Interviewer: The target is a DUF4174 domain-containing protein from Rheinheimera.

Its sequence is: MNHITRLLFLVFSLCAHSSEPVVLSDFAALQWNQRIVVVNEVQSQEAILALFEKNKSKIDERDMVWFVLTGDQVQTNYQGTLSADFVANTRERYPIKSGKIMLIGKDGGVKFLLDRMDLEAIFSEIDAMPMRQNEMLH

The starting minibinder is: DEERYRKLQQLKIWMDELLDDVRRERRFGIFEDDEEGEILIRRRERQRFEQLRRWLEIASASPKISKKVRKIYEKAKKKFEKLERLMKKAQ

Structure prediction before any mutation:
């Protein structure tokens, strides 16, 4: 048995044993499972990230995934990996103005756009949604 | 048959979600000064509406449905027709 055969086996074993990453290329795979907050090119990025961290349990309770977009870069609480073209796909499919914050419901509907972050307003809107109210009954 | 009933119940809740969105927009508007945002929201509403239409059509194509499933289908269809009328007015 040669070293090349052992290397190929190890590579296959690593691929077979790696966690099953859900690679996200756009929002389609999140539909019906997650609510989405897109923060597009805002100046207060660090404050927004701190606010999301402070409110992690409230965000998780509502099945929220957030994406903070800055140029071609993205920060997120999504647990999987993002494809290389994720930001470009997002901008193409959701062409919102710089400085806007967008809430997308589990049904894929754009619920509203905000000119500044207001996480409590976002929570209130989510809690009024028929799907959210149905979730709280089950 | 039970699976079909659960899917139709789900479909009704999804219709309620879109109906709630459209009613809020009629009452309060969507955006004052953001034409691009309004176009995006309207496009997504239309996409959601067409998705609901397709699922309702799939549900009606089944040749064997129980009385229970037929009853929930008729309720879903009524809700869809209400939604369709409301979306026409919002145009």
């Amino acid at each position: 048995m040669n070293h090349i055969t052992r290397l190929l086996f190890l590579v296959f074993s690593l691929c077979a044993h790696s966690s099953e990453p859900v690679v996200l290329s756009d929002f389609a795979a999140l539909q019906w499972n997650q609510r989405i907050v897109v923060v597009n090119e805002v100046q207060s990025q660090e404050a927004i990230l701190a606010l999301f961290e402070k409110n992690k349990s409230k965000i998780d309770e509502r099945d929220m995934v957030w994406f903070v977009l800055t140029g071609d870069q993205v920060q997120t609480n999504y647990q999987g990996t993002l494809s290389a073209d994720f930001v470009a796909n997002t901008r193409e499919r959701y062409p919102i103005k710089s400085g806007k914050i967008m809430l997308i419901g589990k049904d894929g509907g754009v619920k509203f756009l905000l000119d500044r972050m207001d996480l409590e307003a976002i929570f209130s809107e989510i809690d009024a949604m028929p799907m959210r109210q149905n979730e709280m009954l089950h | 048959d039970e699976e079909r009933y659960r899917k139709l119940q789900q479909l009704k809740i999804w219709m309620d979600e879109l109906l709630d969105d459209v009613r809020r927009e009629r009452r309060f508007g969507i955006f004052e000064d953001d034409e691009e945002g309004e176009i995006l929201i309207r496009r997504r509403e239309r996409q959601r509406f067409e998705q609901l239409r397709r699922w309702l059509e799939i549900a009606s194509a089944s040749p064997k449905i129980s009385k229970k499933v037929r009853k929930i289908y008729e309720k879903a269809k009524k809700k869809f027709e209400k939604l369709e009328r409301l979306m026409k007015k919002a145009q």

Designer: All structures and outcomes here come from computing and comparing models, not from measurement.

Interviewer: The first variant is E17G, in binder helix 1. E17 lies near target D107, forms a salt bridge with K111, touches M129 and M131, and hydrogen-bonds to the M131 backbone. What happens?

Designer: Predicted binding is much weaker, with no reliable placement of the binder. Glycine removes the side chain behind those interactions and may also loosen the helix.

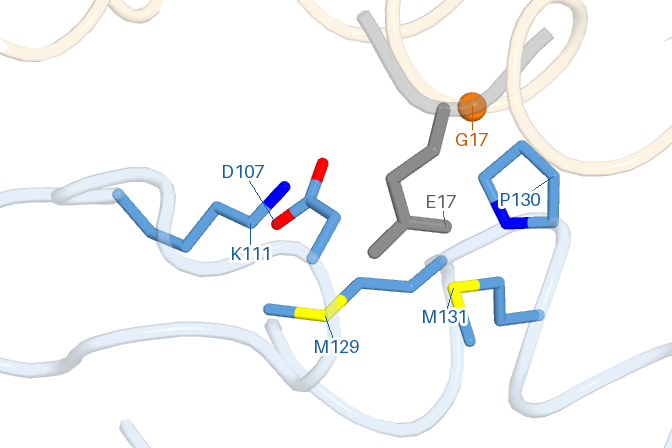
E17G on the earlier pose near target D107, K111 and M131, with the old side chain gray, the new residue orange and target residues blue. Each close-up shows one of several predicted models, with close polar atoms joined by dashes; the discussion ignores those that don't recur across predictions.

Interviewer: What about W55V in helix 2, where the tryptophan rests against target W32?

Designer: Predicted binding is essentially unchanged, so W55 stays. Valine makes no lasting contact, and binder R44 loses its hydrogen bond to the target's R93 backbone. Neither interaction seems essential.

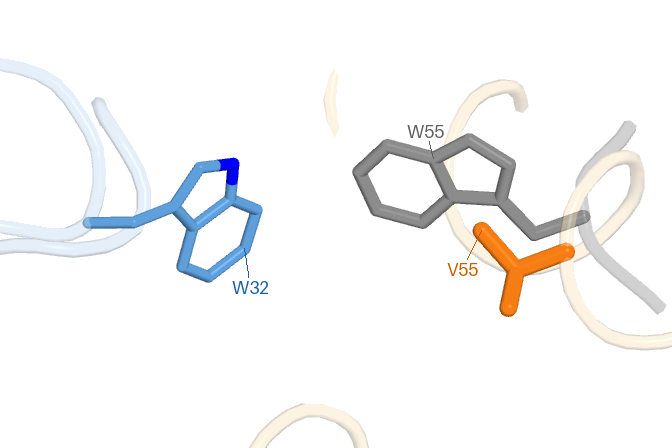
W55V beside target W32.

Interviewer: Next, E17I comes with R48A. E17 pairs with target K111, while R48, in helix 2, pairs with target D107, touches G109 and sits near the like-charged K111.

Designer: The pair gives much weaker predicted binding and no trustworthy pose. Both side chains lose their ability to form salt bridges, but their effects cannot be separated.

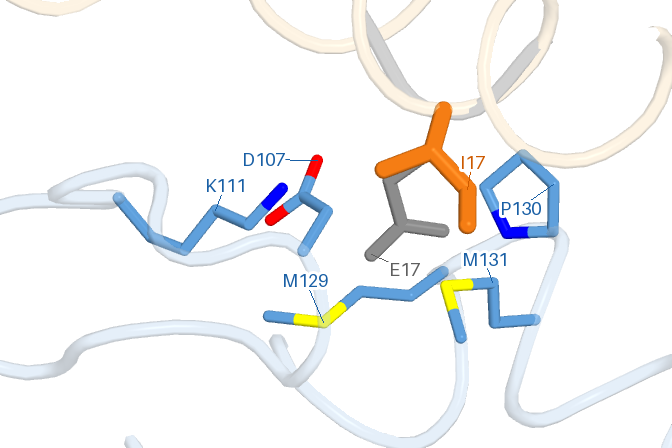
E17I on the earlier pose, near target D107, K111 and M131.

Interviewer: And E17N alone, at that same contact with target K111, M129 and M131?

Designer: Again predicted binding is much weaker, and the pose is uncertain. Asparagine is polar but shorter and neutral, which suggests that the site needs glutamate's charge, its reach, or both.

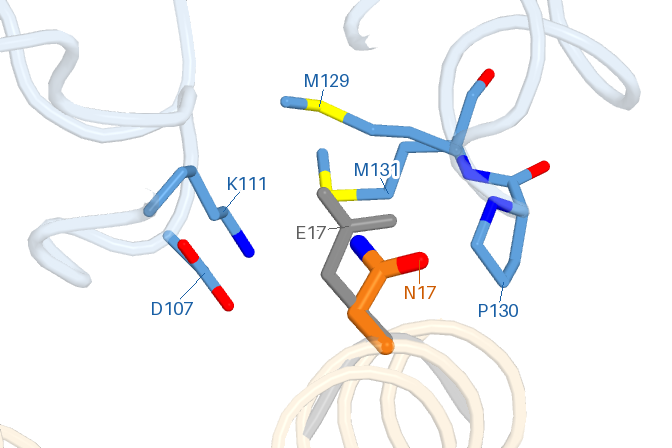
E17N on the earlier pose, near target K111, M129 and M131.

Interviewer: How does E17I fare with Q51L? Besides the partner of target K111, this replaces a helix 2 glutamine that hydrogen-bonds to target Q31.

Designer: Binding is predicted to be far weaker, with no dependable arrangement of the chains. Losing E17 could be enough to explain that, so it says little about Q51L.

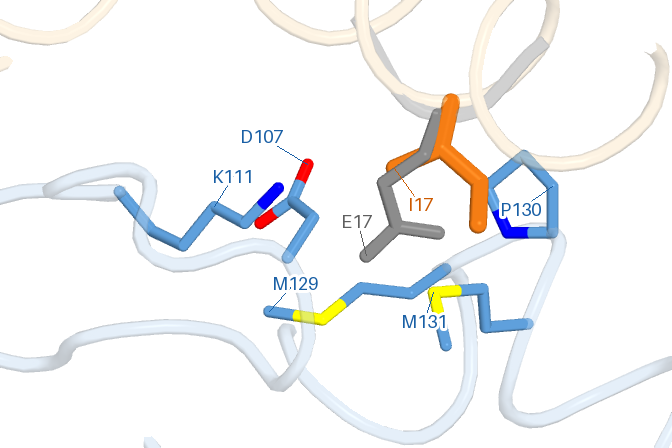
E17I overlaid on the earlier pose, with target K111, P130 and M131.

Interviewer: What does R48F do on its own, replacing the arginine against target D107 and G109?

Designer: It weakens predicted binding. The phenylalanine only grazes target Q31 and D107, the binder shifts, and its Q51 loses the hydrogen bond to Q31. The rigid ring may fit this loop too poorly to make up for the arginine's contacts.

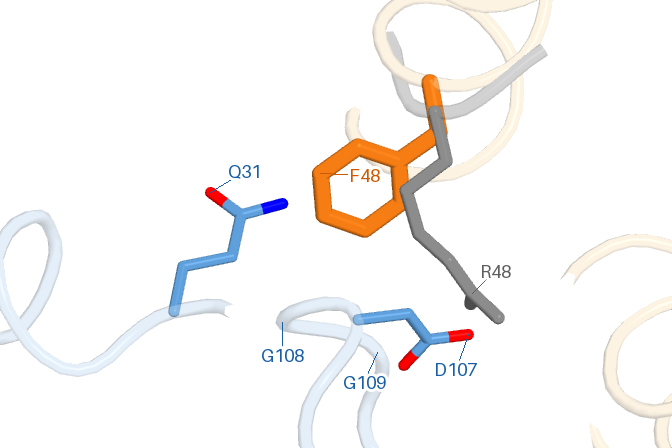
R48F near target Q31, D107 and G109, with the old binder laid onto the new pose.

Interviewer: L40R changes a helix 2 leucine that lies against target Y94, P95 and V110. What follows?

Designer: Predicted binding is weaker. In a shifted pose, arginine trades that packing for a hydrogen bond to the backbone of target E92. This largely nonpolar patch probably suits leucine better than a long, charged side chain.

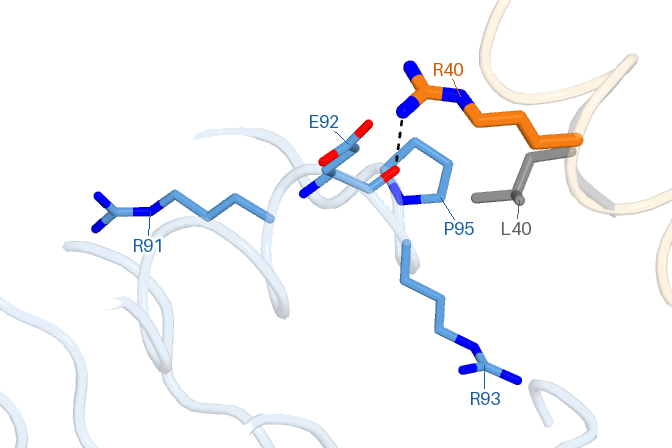
L40R near target E92, R93 and P95, with the old binder laid onto the new pose.

Interviewer: Back in helix 1, what about D21P? The aspartate forms a salt bridge with target K111, close to D107.

Designer: Much weaker binding is predicted, and no pose can be trusted. Proline removes the charge and tends to break helices, and either could be responsible. The starting sequence remains the working design.

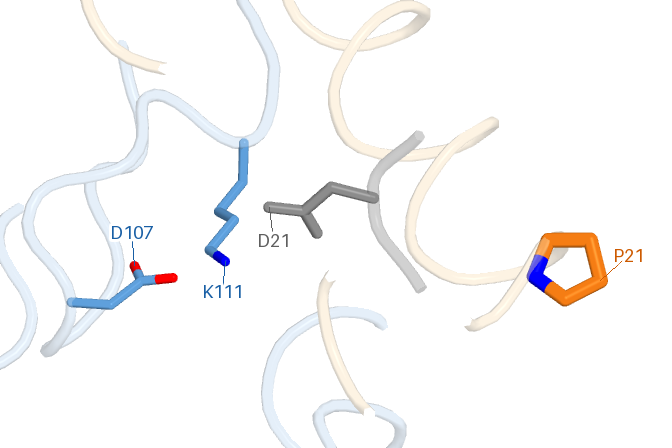
D21P on the earlier pose, beside target D107 and K111.

Interviewer: Now I13A comes with R48K. I13, in helix 1, touches target M131 and N134, and R48 pairs with target D107.

Designer: Predicted binding is stronger, and this becomes the working design. A13 touches target P130 as well as M131 and N134, while K48 keeps the salt bridge. The pose shifts, bringing binder Q10 against target M131 and binder W14 against target K106 and D107, though binder D20, F31 and Q51 lose contacts. The smaller alanine may let helix 1 settle closer, but neither substitution can be credited alone.

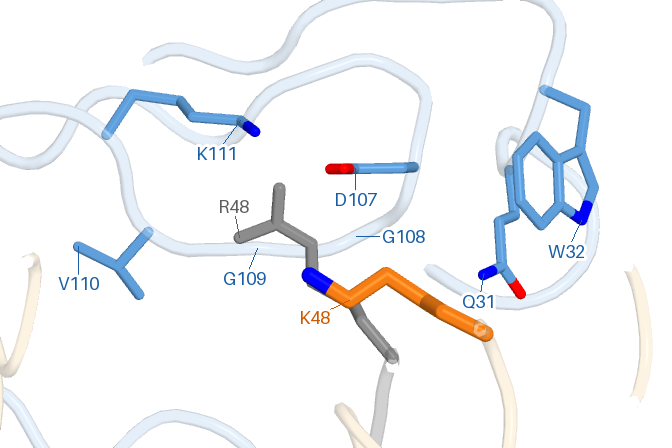
R48K among target Q31, W32, D107 and K111.

Interviewer: From there, what about Q9A with R44I? Q9, in helix 1, brushes target N134. R44, in helix 2, leans on target Y94 and hydrogen-bonds to the R93 backbone.

Designer: Together they weaken predicted binding. A9 only skims target N134 and H138, and I44 has no persistent contact. The binder moves, and its Q10 and W14 lose their recent gains. Losing arginine's reach is a plausible cause, although it is not isolated here.

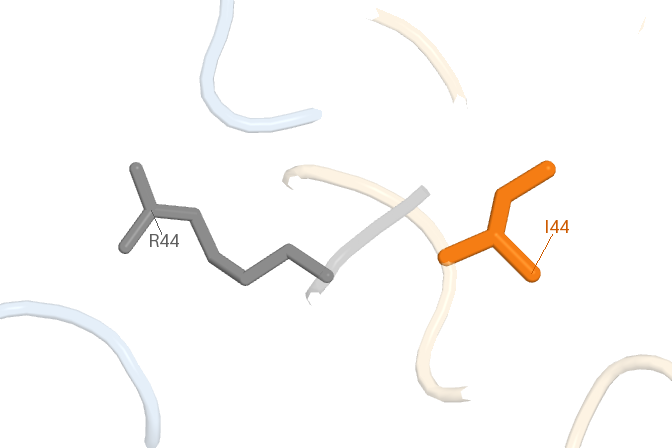
R44I with the old binder laid onto the new pose and no target residue near enough to draw.

Interviewer: K48I replaces the lysine that pairs with target D107 and sits near K111. How does that compare?

Designer: Binding is predicted to be stronger, so the working design now carries A13 and I48. Isoleucine nestles against target D107 and G108. Binder F31 regains target L113, and binder I41 meets target P95 and V110. The salt bridge is apparently dispensable: compact packing against the loop, with no positive charge beside K111, may more than repay its loss.

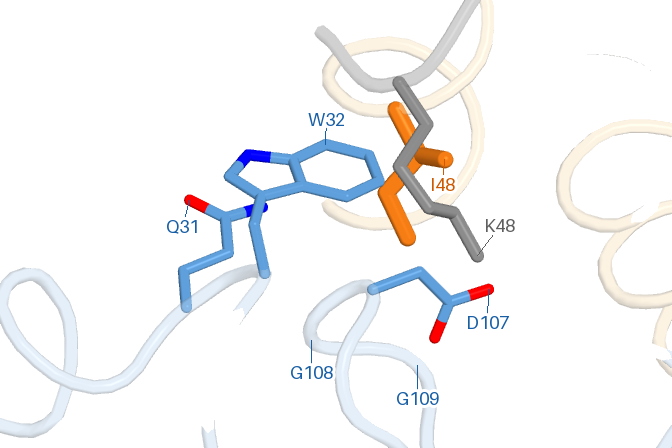
K48I near target W32, D107 and G108.

Interviewer: What about Q10F with I41M? Q10, in helix 1, touches target M131, and I41, in helix 2, touches target P95 and V110.

Designer: That variant has much weaker predicted binding. F10 reaches target W32 as well as M131, but M41 keeps only V110. The pose shifts, and binder W14, R44 and Q51 lose packing. Either the added bulk at 10 or the altered shape at 41 might displace the helices.

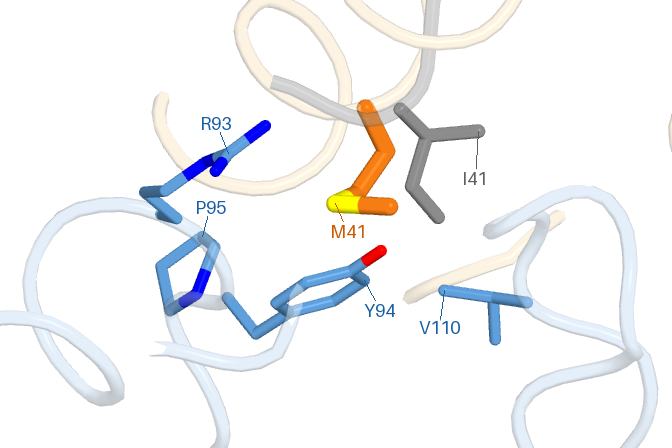
I41M near target Y94, P95 and V110.

Interviewer: D16K reverses a charge in helix 1, where the aspartate touches target P130. Does it matter?

Designer: Predicted binding hardly changes, and D16 is kept. Lysine touches P130 too, which suggests that this contact depends little on charge.

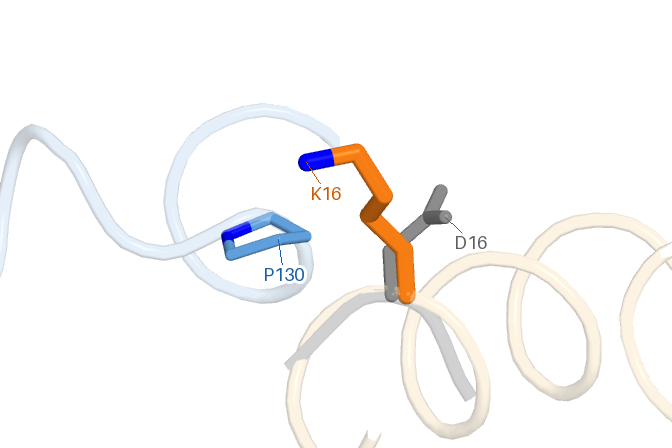
D16K beside target P130.

Interviewer: Next are G37L and K79Y together. G37, in helix 2, just reaches target P95, while K79, in helix 3, has no regular target contact.

Designer: Predicted binding comes out far weaker. Neither new side chain holds a contact with the target, yet the binder shifts. Its W14 leaves target K106 and D107, and its D21 loses packing against target K111. The contacts do not explain which substitution causes this, or how.

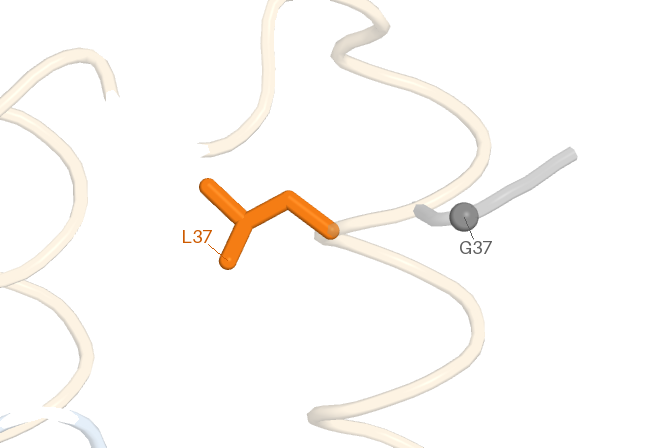
G37L with the old binder laid onto the new pose and no target residue within drawing range.

Interviewer: And R44F? In the working design, R44 hydrogen-bonds to target Y94 and lies against Y94 and G108.

Designer: The prediction is for much weaker binding. Phenylalanine sits against target D107, G108 and G109 instead of Y94, and in the shifted pose binder I41 loses target P95 and V110. As with isoleucine here, a nonpolar side chain seems unable to replace arginine's long reach and hydrogen bonding.

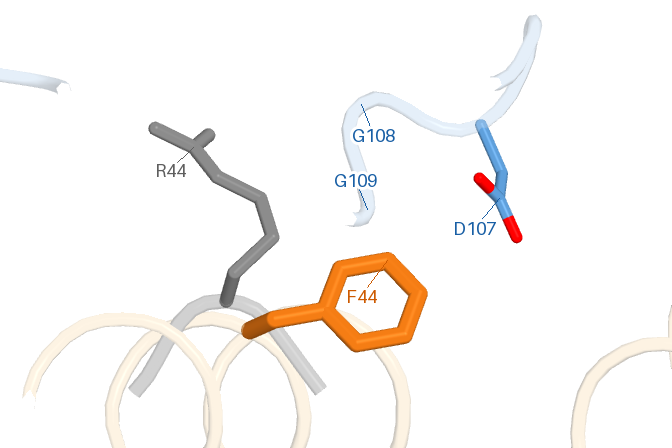
R44F near target D107, G108 and G109, with the old binder laid onto the new pose.

Interviewer: What happens with L40M plus I48H? L40 now touches target P95, and I48 touches target D107 and G108.

Designer: They make predicted binding much weaker. M40 spans target Y94, P95 and V110, and H48 hydrogen-bonds to the D107 backbone, but binder F31 and I41 both lose P95. A ring at 48 may fit badly, as phenylalanine suggests, though methionine could contribute too. New contacts alone do not guarantee improvement.

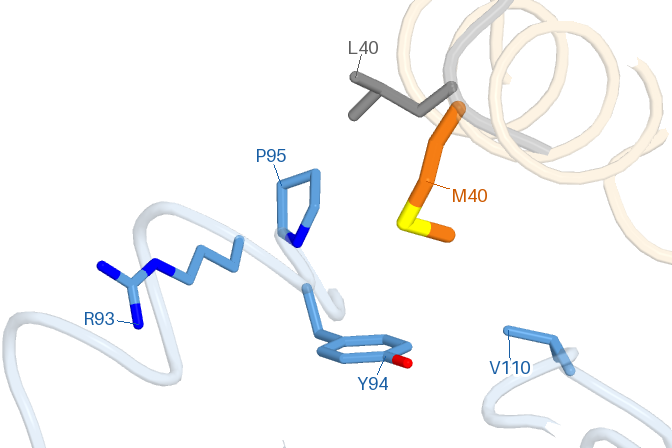
L40M near target Y94, P95 and V110, with the old binder laid onto the new pose.

Interviewer: L18Y changes a helix 1 leucine that only brushes target D107. What is the result?

Designer: Far weaker binding is predicted. Tyrosine also just brushes D107, but the pose changes: binder A13 loses target M131, and binder W14 loses target K106 and D107. The larger ring may disturb how helix 1 sits, though its own contacts do not show why.

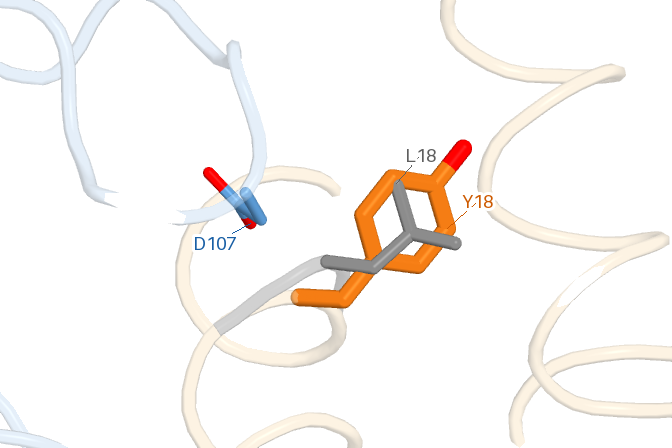
L18Y beside target D107, with the old binder laid onto the new pose.

Interviewer: Which design is best overall?

Designer: The one carrying I13A and R48I relative to the start. Its predicted binding is much stronger than the starting design's, and its interface is modelled with confidence.

Its sequence is: DEERYRKLQQLKAWMDELLDDVRRERRFGIFEDDEEGEILIRRRERQIFEQLRRWLEIASASPKISKKVRKIYEKAKKKFEKLERLMKKAQ

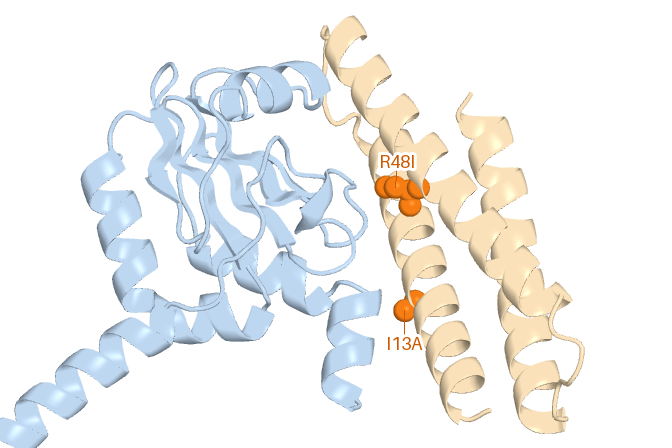
The final complex, with the target pale blue, the binder pale orange and the changed side chains, A13 and I48, as orange spheres.

Interviewer: So what does this target want from a binder?

Designer: In helix 1, the predictions favor acidic E17 and D21 facing target K111, with E17 also reaching the M131 backbone. The case for E17 is firmer, since D21 is compared only with proline. Binder W14 covers target W32, K106, D107 and M131, and a small A13 fits beside P130, though its benefit appears only in a paired substitution.

In helix 2, they favor nonpolar L40 and I41 at the target's P95 and V110 patch, a long, hydrogen-bonding R44 at target Y94, and a compact, uncharged I48 against target D107 and G108. Binder positions 16 and 55 look more tolerant.

They argue against replacing E17, putting proline at 21 or arginine at 40, and placing aromatic rings at 18, 44 or 48.